The site on this target, a PRC-barrel domain protein from Candidatus Thermoplasmatota, posed a mixed chemical problem. Its loops were rich in acidic side chains, while the neighbouring strands carried nonpolar ones, so a binder had to accommodate both within a small area. Binding effects, like the structures, were predicted by computation rather than measured in experiments.

Target sequence: MAPEVMFLSELRGKTVLTEDGELLGKLDNVEIDTETGEIKHLLVVTEGEAEAAKKGFERDSKGRLKIPFKNMKAIKDVIMIEVGKKGFI

Starting nanobody sequence: QVQLVESGGGLVQPGRSLRLSCAASGYTLSGKLTAWYRQAPGKQRELVASIGKKGNTGYADSVKGRFTISRDNGKNTVYLQMNSLKPEDTAVYYCNVVDDDYWGQGTQVTVSS

Predicted structure:
């Protein structure tokens, strides 16, 4: 059984979209938990006009979006992110 | 036996327009995240435009204001209207259903004087 392997260099630069087709930007880096090795956040340099979706995420000190890894739905040619519904929309 | 068939590509002069179509059979495009990608020789495939489950759209910065993605649910077809074409837009254009990773075979767009 061959293991599946993905390098950070293969992830960097991928376009990050919401499942509604909104462009968030490009993946720059990931945050990992140094005790467990778990990926905690995707760090995205913002592009495009999806301001409402971008406001749903915190930013780091460099202004990159911090997207919890659990929001990631798929990694293909793009990274697809699930964004929760707002209560009033 | 899902099929995505792109059409509308061709050779055009800079500044002209083309409209690409992606017709689906065996699969319903309504409510799905669908995108157009392009790949120029020797380059990685890049996203050009996307249309989401609710009809929201996204565009790469390089095409914003020139390209428009749309979907006609009655015809089960997604379109890419490409205006003010530049030589840098030369590529094979692919239709992709992101949710289920279906791809068309691509249509060549060549912009050259």
């Amino acid at each position: 059984m061959a293991p599946e392997v993905m390098f950070l260099s293969e992830l960097r630069g991928k376009t990050v979209l919401t499942e509604d087709g909104e462009l968030l930007g490009k993946l720059d880096n990931v945050e990992i938990d140094t005790e467990t090795g778990e990926i905690k956040h995707l760090l995205v340099v913002t592009e495009g006009e999806a301001e409402a979706a971008k406001k749903g995420f915190e930013r780091d000190s460099k202004g990159r979006l911090k997207i919890p890894f659990k929001n990631m739905k798929a990694i293909k040619d793009v990274i697809m992110i699930e964004v929760g519904k707002k209560g009033f929309i | 036996q899902v099929q995505l068939v792109e059409s509308g590509g061709g050779l055009v002069q800079p500044g002209r327009s083309l409209r690409l179509s992606c017709a689906a059979s065996g699969y319903t495009l309504s409510g799905k995240l669908t995108a157009w990608y392009r790949q120029a020789p020797g380059k990685q495939r890049e996203l050009v435009a996307s249309i989401g489950k609710k009809g929201n759209t996204g565009y790469a910065d390089s095409v914003k204001g020139r390209f428009t993605i749309s979907r006609d649910n009655g015809k089960n077809t997604v379109y890419l209207q490409m205006n003010s074409l530049k030589p840098e837009d030369t590529a094979v254009y692919y239709c992709n259903v992101v949710d289920d990773d279906y791809w068309g075979q691509g249509t060549q767009v060549t912009v050259s004087s």

Numbering ran sequentially along each chain, without an antibody scheme. Every change was made in the binder and compared with the baseline, the best design up to that point.

## Design 1: position 50

Changing S to N at position 50, in CDR2, gave a poorer predicted binder. S50 had hydrogen-bonded to the backbone of target G21, but the variant could not be placed reliably on the target. Asparagine can also form hydrogen bonds, so its greater size or different geometry may have been the difficulty.

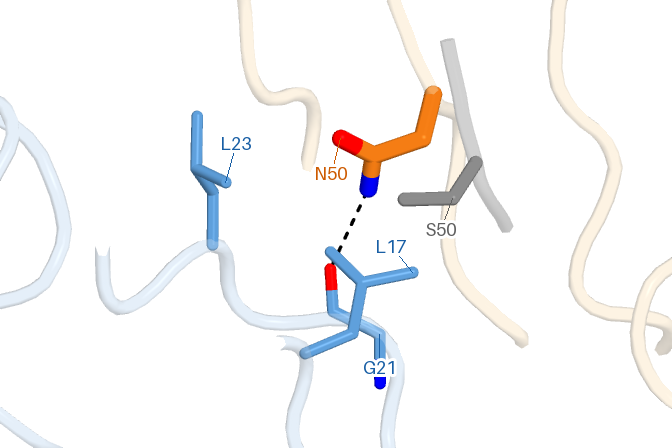
S to N at binder position 50, with the old side chain gray, the new one orange, and target L17, G21 and L23 blue. Here and below, any dashes link polar atoms that lie close in one sampled model; only those that persist from model to model count as bonds in the text.

## Design 2: position 52

With G to N at position 52, also in CDR2, predicted affinity was lower. G52 had only grazed target E19, D20 and G21. No dependable binding arrangement emerged for the variant, leaving the cause unclear.

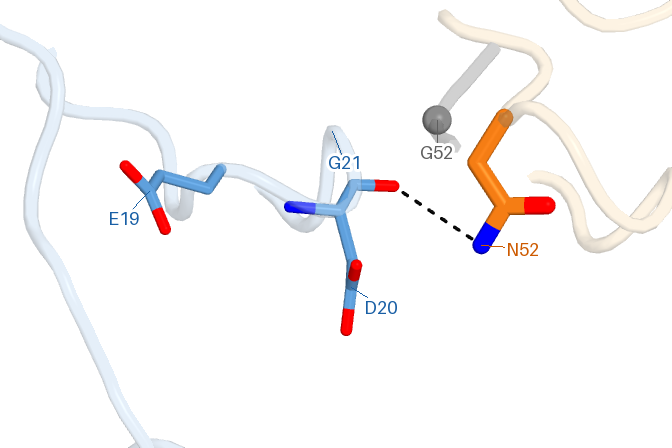
G to N at binder position 52, with target E19, D20 and G21.

## Design 3: position 54

K to Y at position 54 left predicted affinity about the same. The CDR2 lysine had rested against target D20; tyrosine kept that contact and added a hydrogen bond involving backbone. Binder K53, however, lost its salt bridge to target E19, which may have offset the gain. The change was not kept.

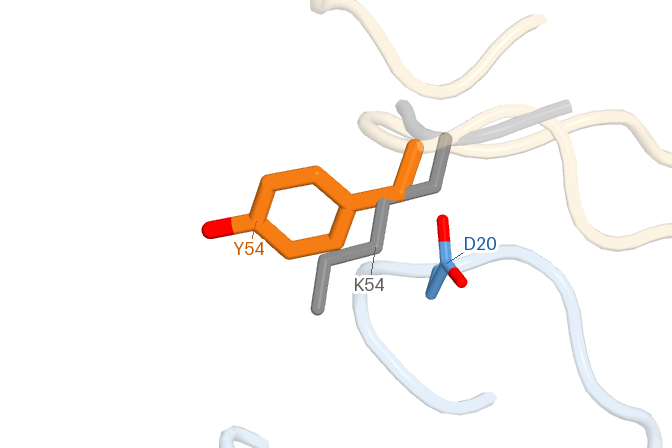
K to Y at binder position 54, with target D20.

## Design 4: position 50

A poorer predicted binder resulted from S to Y at position 50. The position of the nanobody on the target became uncertain. An aromatic ring was probably too bulky for the place where serine had reached the backbone of target G21.

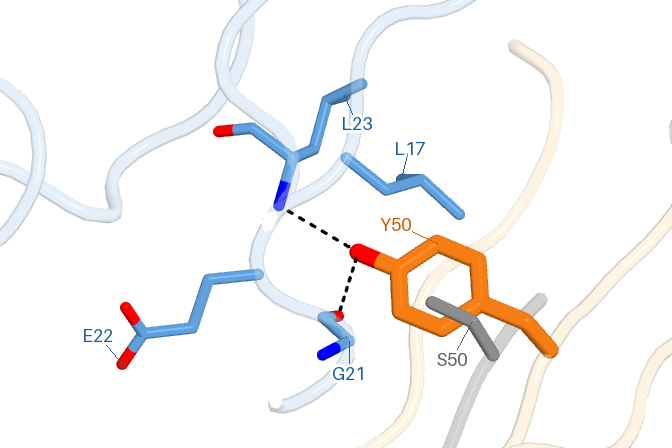
S to Y at binder position 50, with target L17, G21, E22 and L23.

## Design 5: position 50

S to G at position 50 lowered predicted affinity, and no reliable complex was obtained. Glycine could not crowd the target, but it lacked the hydroxyl available for bonding to target G21 and may have loosened the local backbone. Small size alone was evidently insufficient.

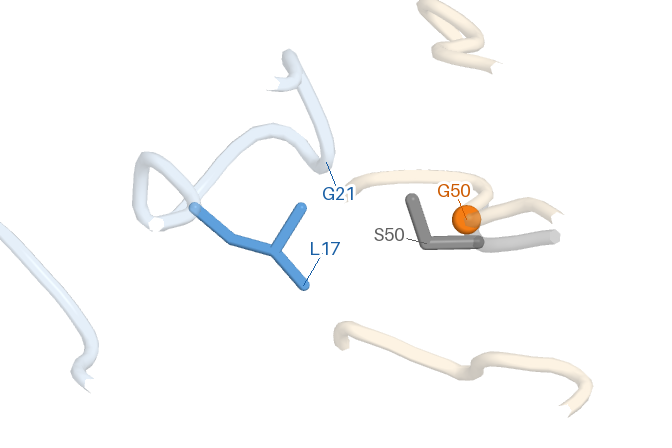
S to G at binder position 50, with target L17 and G21.

## Design 6: positions 59 and 100

Combining Y to R at position 59 with D to T at position 100 produced a better predicted binder. In CDR2, Y59 had brushed target L23, whereas R59 formed a salt bridge with target E49. In CDR3, threonine stayed at the edge of target K76, as aspartate had. Binder D61 also gained a hydrogen bond to the backbone of target G48.

The salt bridge was a plausible source of the gain, although neither change was tested alone. Both entered the baseline.

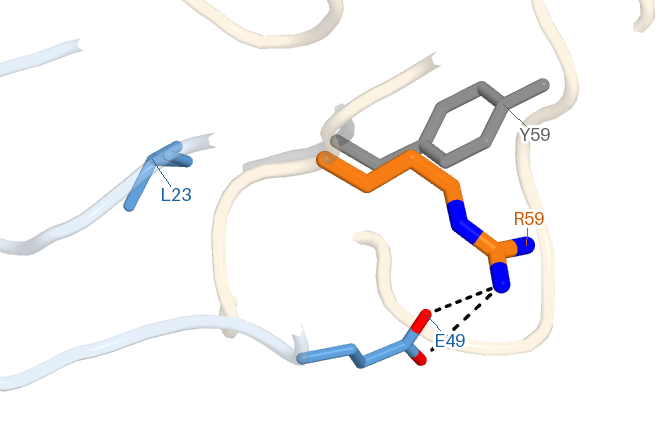
Y to R at binder position 59, with target L23 and E49.

## Design 7: position 100

Predicted affinity was lower after T to I at position 100. Threonine's marginal contact with target K76 disappeared, and isoleucine found no steady partner. Elsewhere, binder L47 lost target V78, and binder D101 came close to the like-charged target D77. The cost may therefore have been indirect.

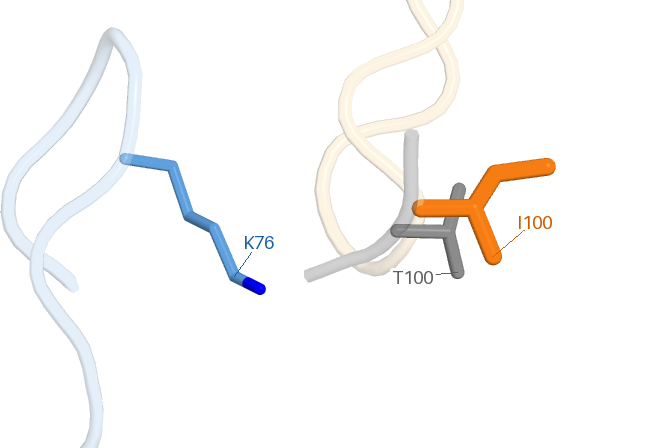
T to I at binder position 100, with target K76.

## Design 8: position 59

R to F at position 59 made a poorer predicted binder. The salt bridge to target E49 gave way to a glancing contact with target L23, much like that of the original tyrosine, and binder K64 also lost contact with E49. This suggested that a long, positive side chain suited the position better than an aromatic ring.

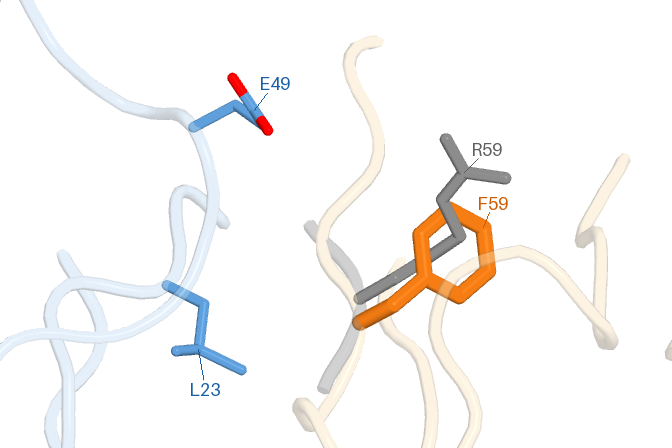
R to F at binder position 59, with target L23 and E49.

## Design 9: position 58

G to D at position 58, in CDR2, raised predicted affinity. Glycine had made a backbone-to-backbone hydrogen bond with target G21. Aspartate instead hydrogen-bonded to the backbone of target L23, E49 and A50 and lay against L23 and G48. Binder E46 gained a salt bridge with target K26.

A carboxylate accepts hydrogen bonds well from backbone NH groups, and this apparently outweighed the nearby negative charge of target E49. D58 joined the baseline.

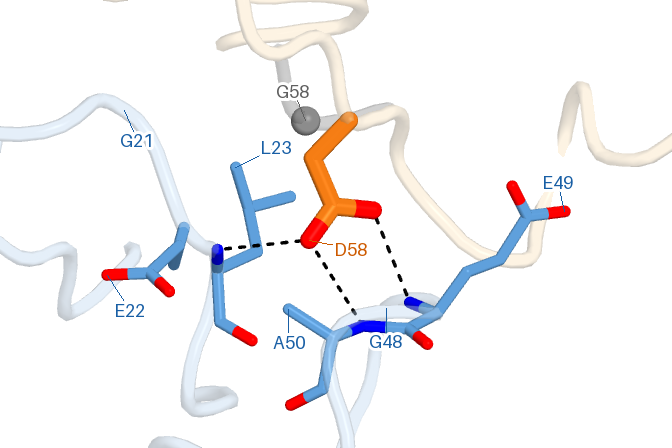
G to D at binder position 58, with target G21, E22, L23, G48, E49 and A50.

## Design 10: position 58

The design with D to E at position 58 was a poorer predicted binder. Glutamate lay against target E22 and L23 and kept the backbone hydrogen bond to E49, but lost those to L23 and A50. Since the charge was unchanged, the extra methylene had probably moved the carboxylate out of register.

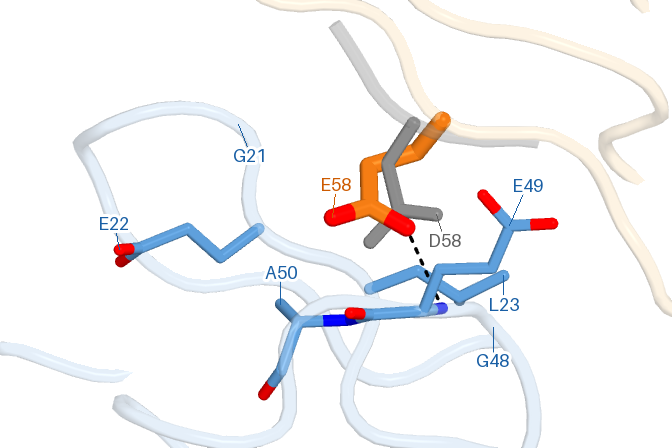
D to E at binder position 58, with target G21, E22, L23, G48, E49 and A50.

## Design 11: position 58

With D to K at position 58, predicted affinity was far lower, and the complex could not be modelled with confidence. A positive charge might seem suited to target E22 and E49, but the lysine side chain cannot accept hydrogen bonds as aspartate did. The backbone at this spot appeared to matter more than the surrounding charge.

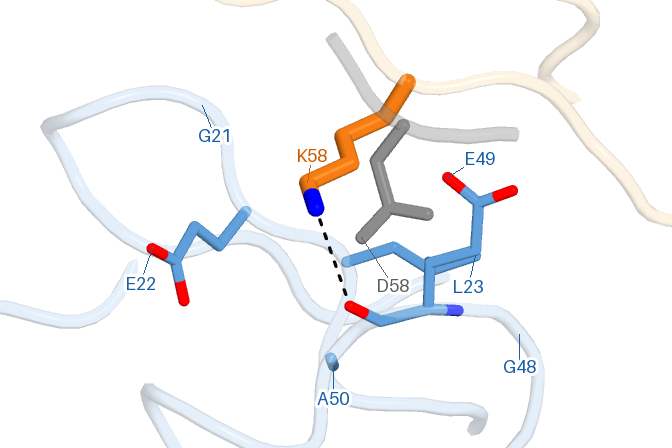
D to K at binder position 58, with target G21, E22, L23, G48, E49 and A50.

## Design 12: position 99

D to M at position 99, in CDR3, yielded a far better predicted binder. Aspartate had contacted only target M80, while methionine spread across target A74, I75, K76, V78 and M80. A flexible, nonpolar chain probably suited this largely hydrophobic patch and avoided the cost of stripping water from a carboxylate.

Binder N56 also gained a hydrogen bond to the backbone of target D20, although binder R45 lost its salt bridge with target D77. M99 was carried into the baseline.

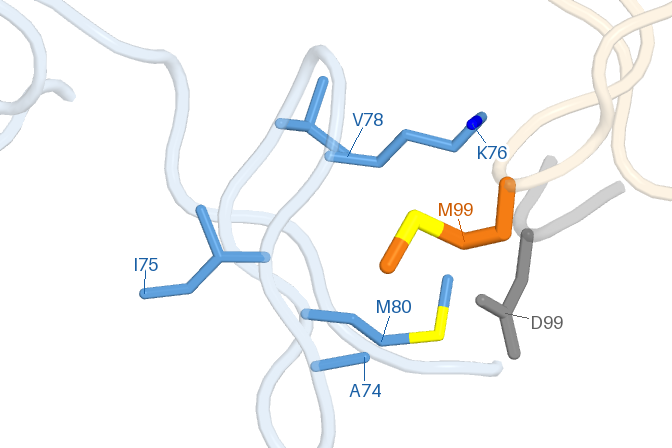
D to M at binder position 99, with target A74, I75, K76, V78 and M80.

## Design 13: positions 28 and 52

T to D at position 28, together with G to N at position 52, left predicted affinity essentially unchanged. Position 28, in CDR1, had no steady target contact with either side chain. Where glycine had skimmed target D20, N52 rested on it and hydrogen-bonded to its backbone, but binder N56 lost its own bond to that residue. Neither change was retained.

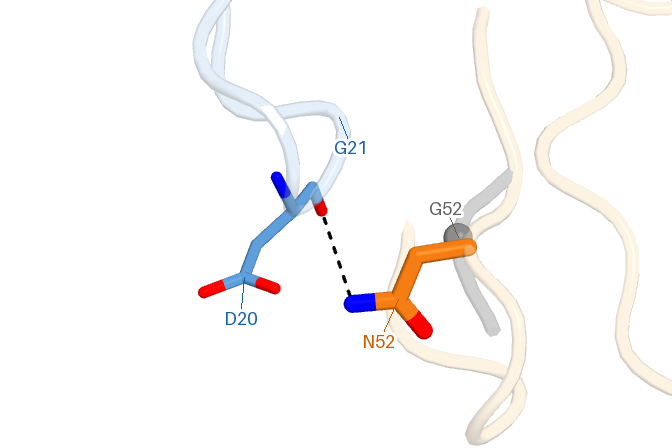
G to N at binder position 52, with target D20 and G21.

## Design 14: position 50

S to A at position 50 gave a far poorer predicted binder. Alanine only grazed target L17, G21 and L23, and the hydrogen bond to G21 was gone. Binder N56 also lost its bond to target D20. Because alanine is serine without the hydroxyl, this group appeared to help hold CDR2 against the target loop.

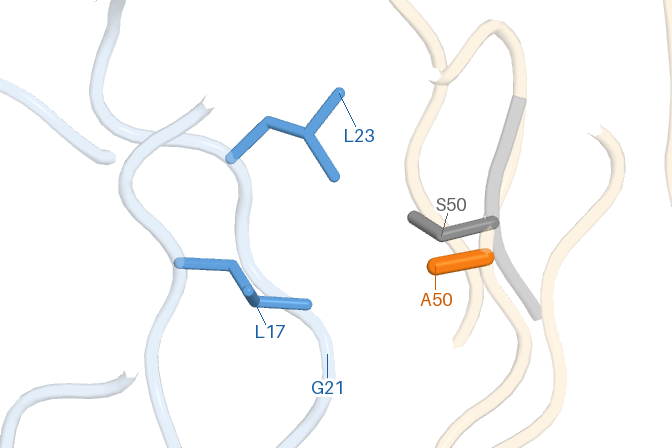
S to A at binder position 50, with target L17, G21 and L23.

## Design 15: position 100

Changing T to N at position 100 lowered predicted affinity. Asparagine lost the faint contact with target K76, and the salt bridge between binder E46 and target K26 also disappeared. Both a polar and a nonpolar replacement had now fared worse than threonine, a preference that its slight direct contact did not explain.

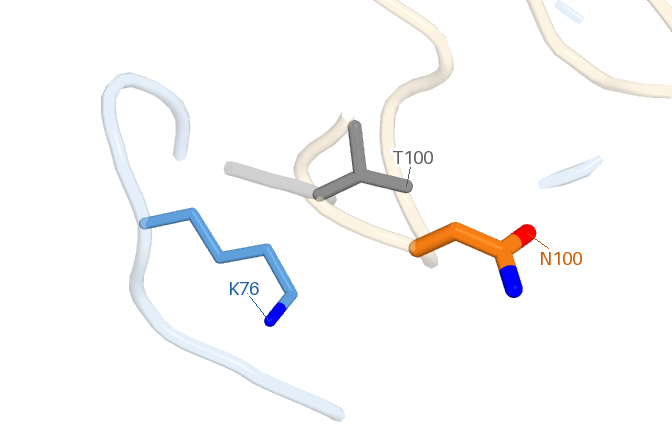
T to N at binder position 100, with target K76.

## Design 16: position 52

G to N at position 52, alone on the current baseline, gave neither a better nor a poorer predicted binder and was not kept. N52 again bonded to the backbone of target D20 as binder N56 let go, suggesting an exchange with no net gain. The same change had been unfavourable in the starting nanobody, so its effect depended on the rest of the sequence.

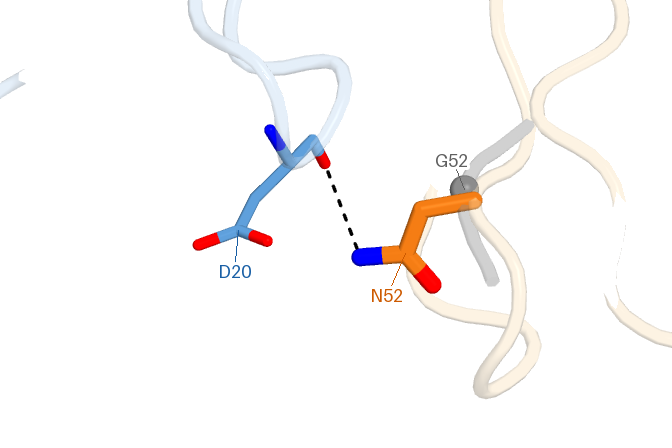
G to N at binder position 52, with target D20.

## Design 17: positions 28 and 50

Predicted affinity was lower when T to D at position 28 accompanied S to A at position 50. D28 made no steady target contact, and A50 again gave up the hydrogen bond to target G21, the likely cause. The decline was smaller than with A50 alone, for reasons the contacts did not reveal.

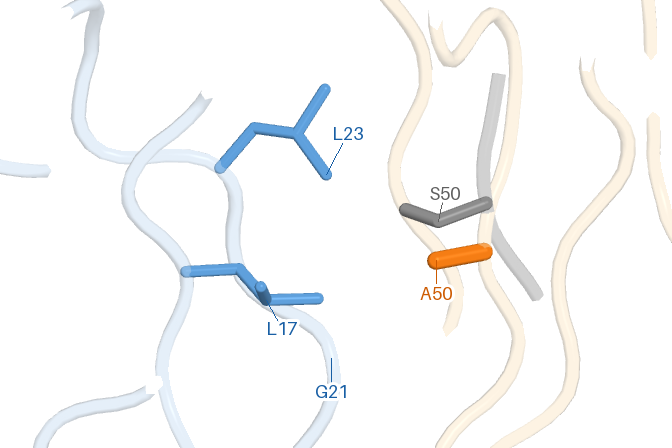
S to A at binder position 50, with target L17, G21 and L23.

## Design 18: positions 52 and 98

G to F at position 52 with V to K at position 98 produced a far poorer predicted binder, with no trustworthy placement on the target. G52 had lain just beside target D20, and V98, in CDR3, had rested on target L17. Either a bulky ring at the loop or a charge on the nonpolar patch could have been responsible; the two were not separated.

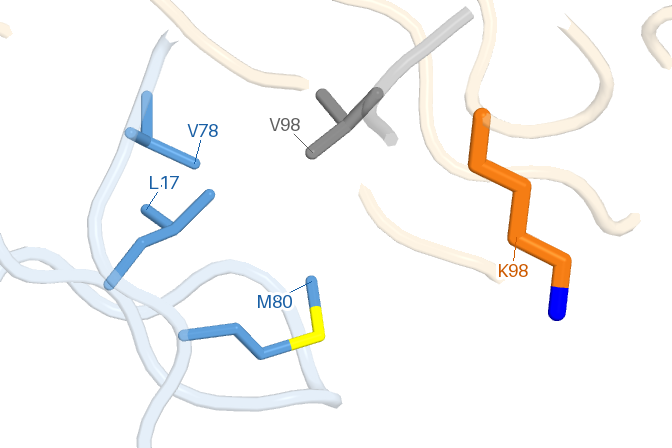
V to K at binder position 98, overlaid on the earlier design's pose, with target L17, V78 and M80.

## The resulting binder

Design 12 was the best overall. It carried G to D at position 58, Y to R at position 59, D to M at position 99 and D to T at position 100. Its predicted affinity was far higher than that of the starting nanobody, although confidence in the modelled interface was only moderate.

Final nanobody sequence: QVQLVESGGGLVQPGRSLRLSCAASGYTLSGKLTAWYRQAPGKQRELVASIGKKGNTDRADSVKGRFTISRDNGKNTVYLQMNSLKPEDTAVYYCNVVMTDYWGQGTQVTVSS

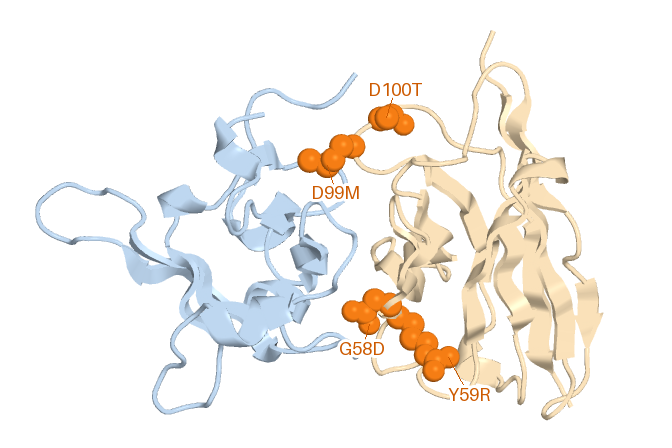
The whole final complex, with the target pale blue, the binder pale orange, and side chains that differ from the start as orange spheres.

## What the predictions favored

At the acidic loops, the predictions favored short polar side chains that met the target's backbone: serine at binder position 50 for target G21, and aspartate at 58 for target L23, E49 and A50. Arginine at 59 complemented the side chain of target E49. On the nonpolar patch, they favored methionine at 99 against target A74, I75, V78 and M80, with threonine beside it at 100. Binder V98, Y37, L47 and W103 supplied further packing, and binder E46 and D101 paired with target K26 and K76, though none of these was tested individually.

The predictions disfavored enlarging position 50 or removing its hydroxyl, lengthening 58 or reversing its charge, an aromatic ring at 59, a carboxylate at 99, and isoleucine or asparagine at 100. Phenylalanine at 52 with lysine at 98 was also a pairing to avoid.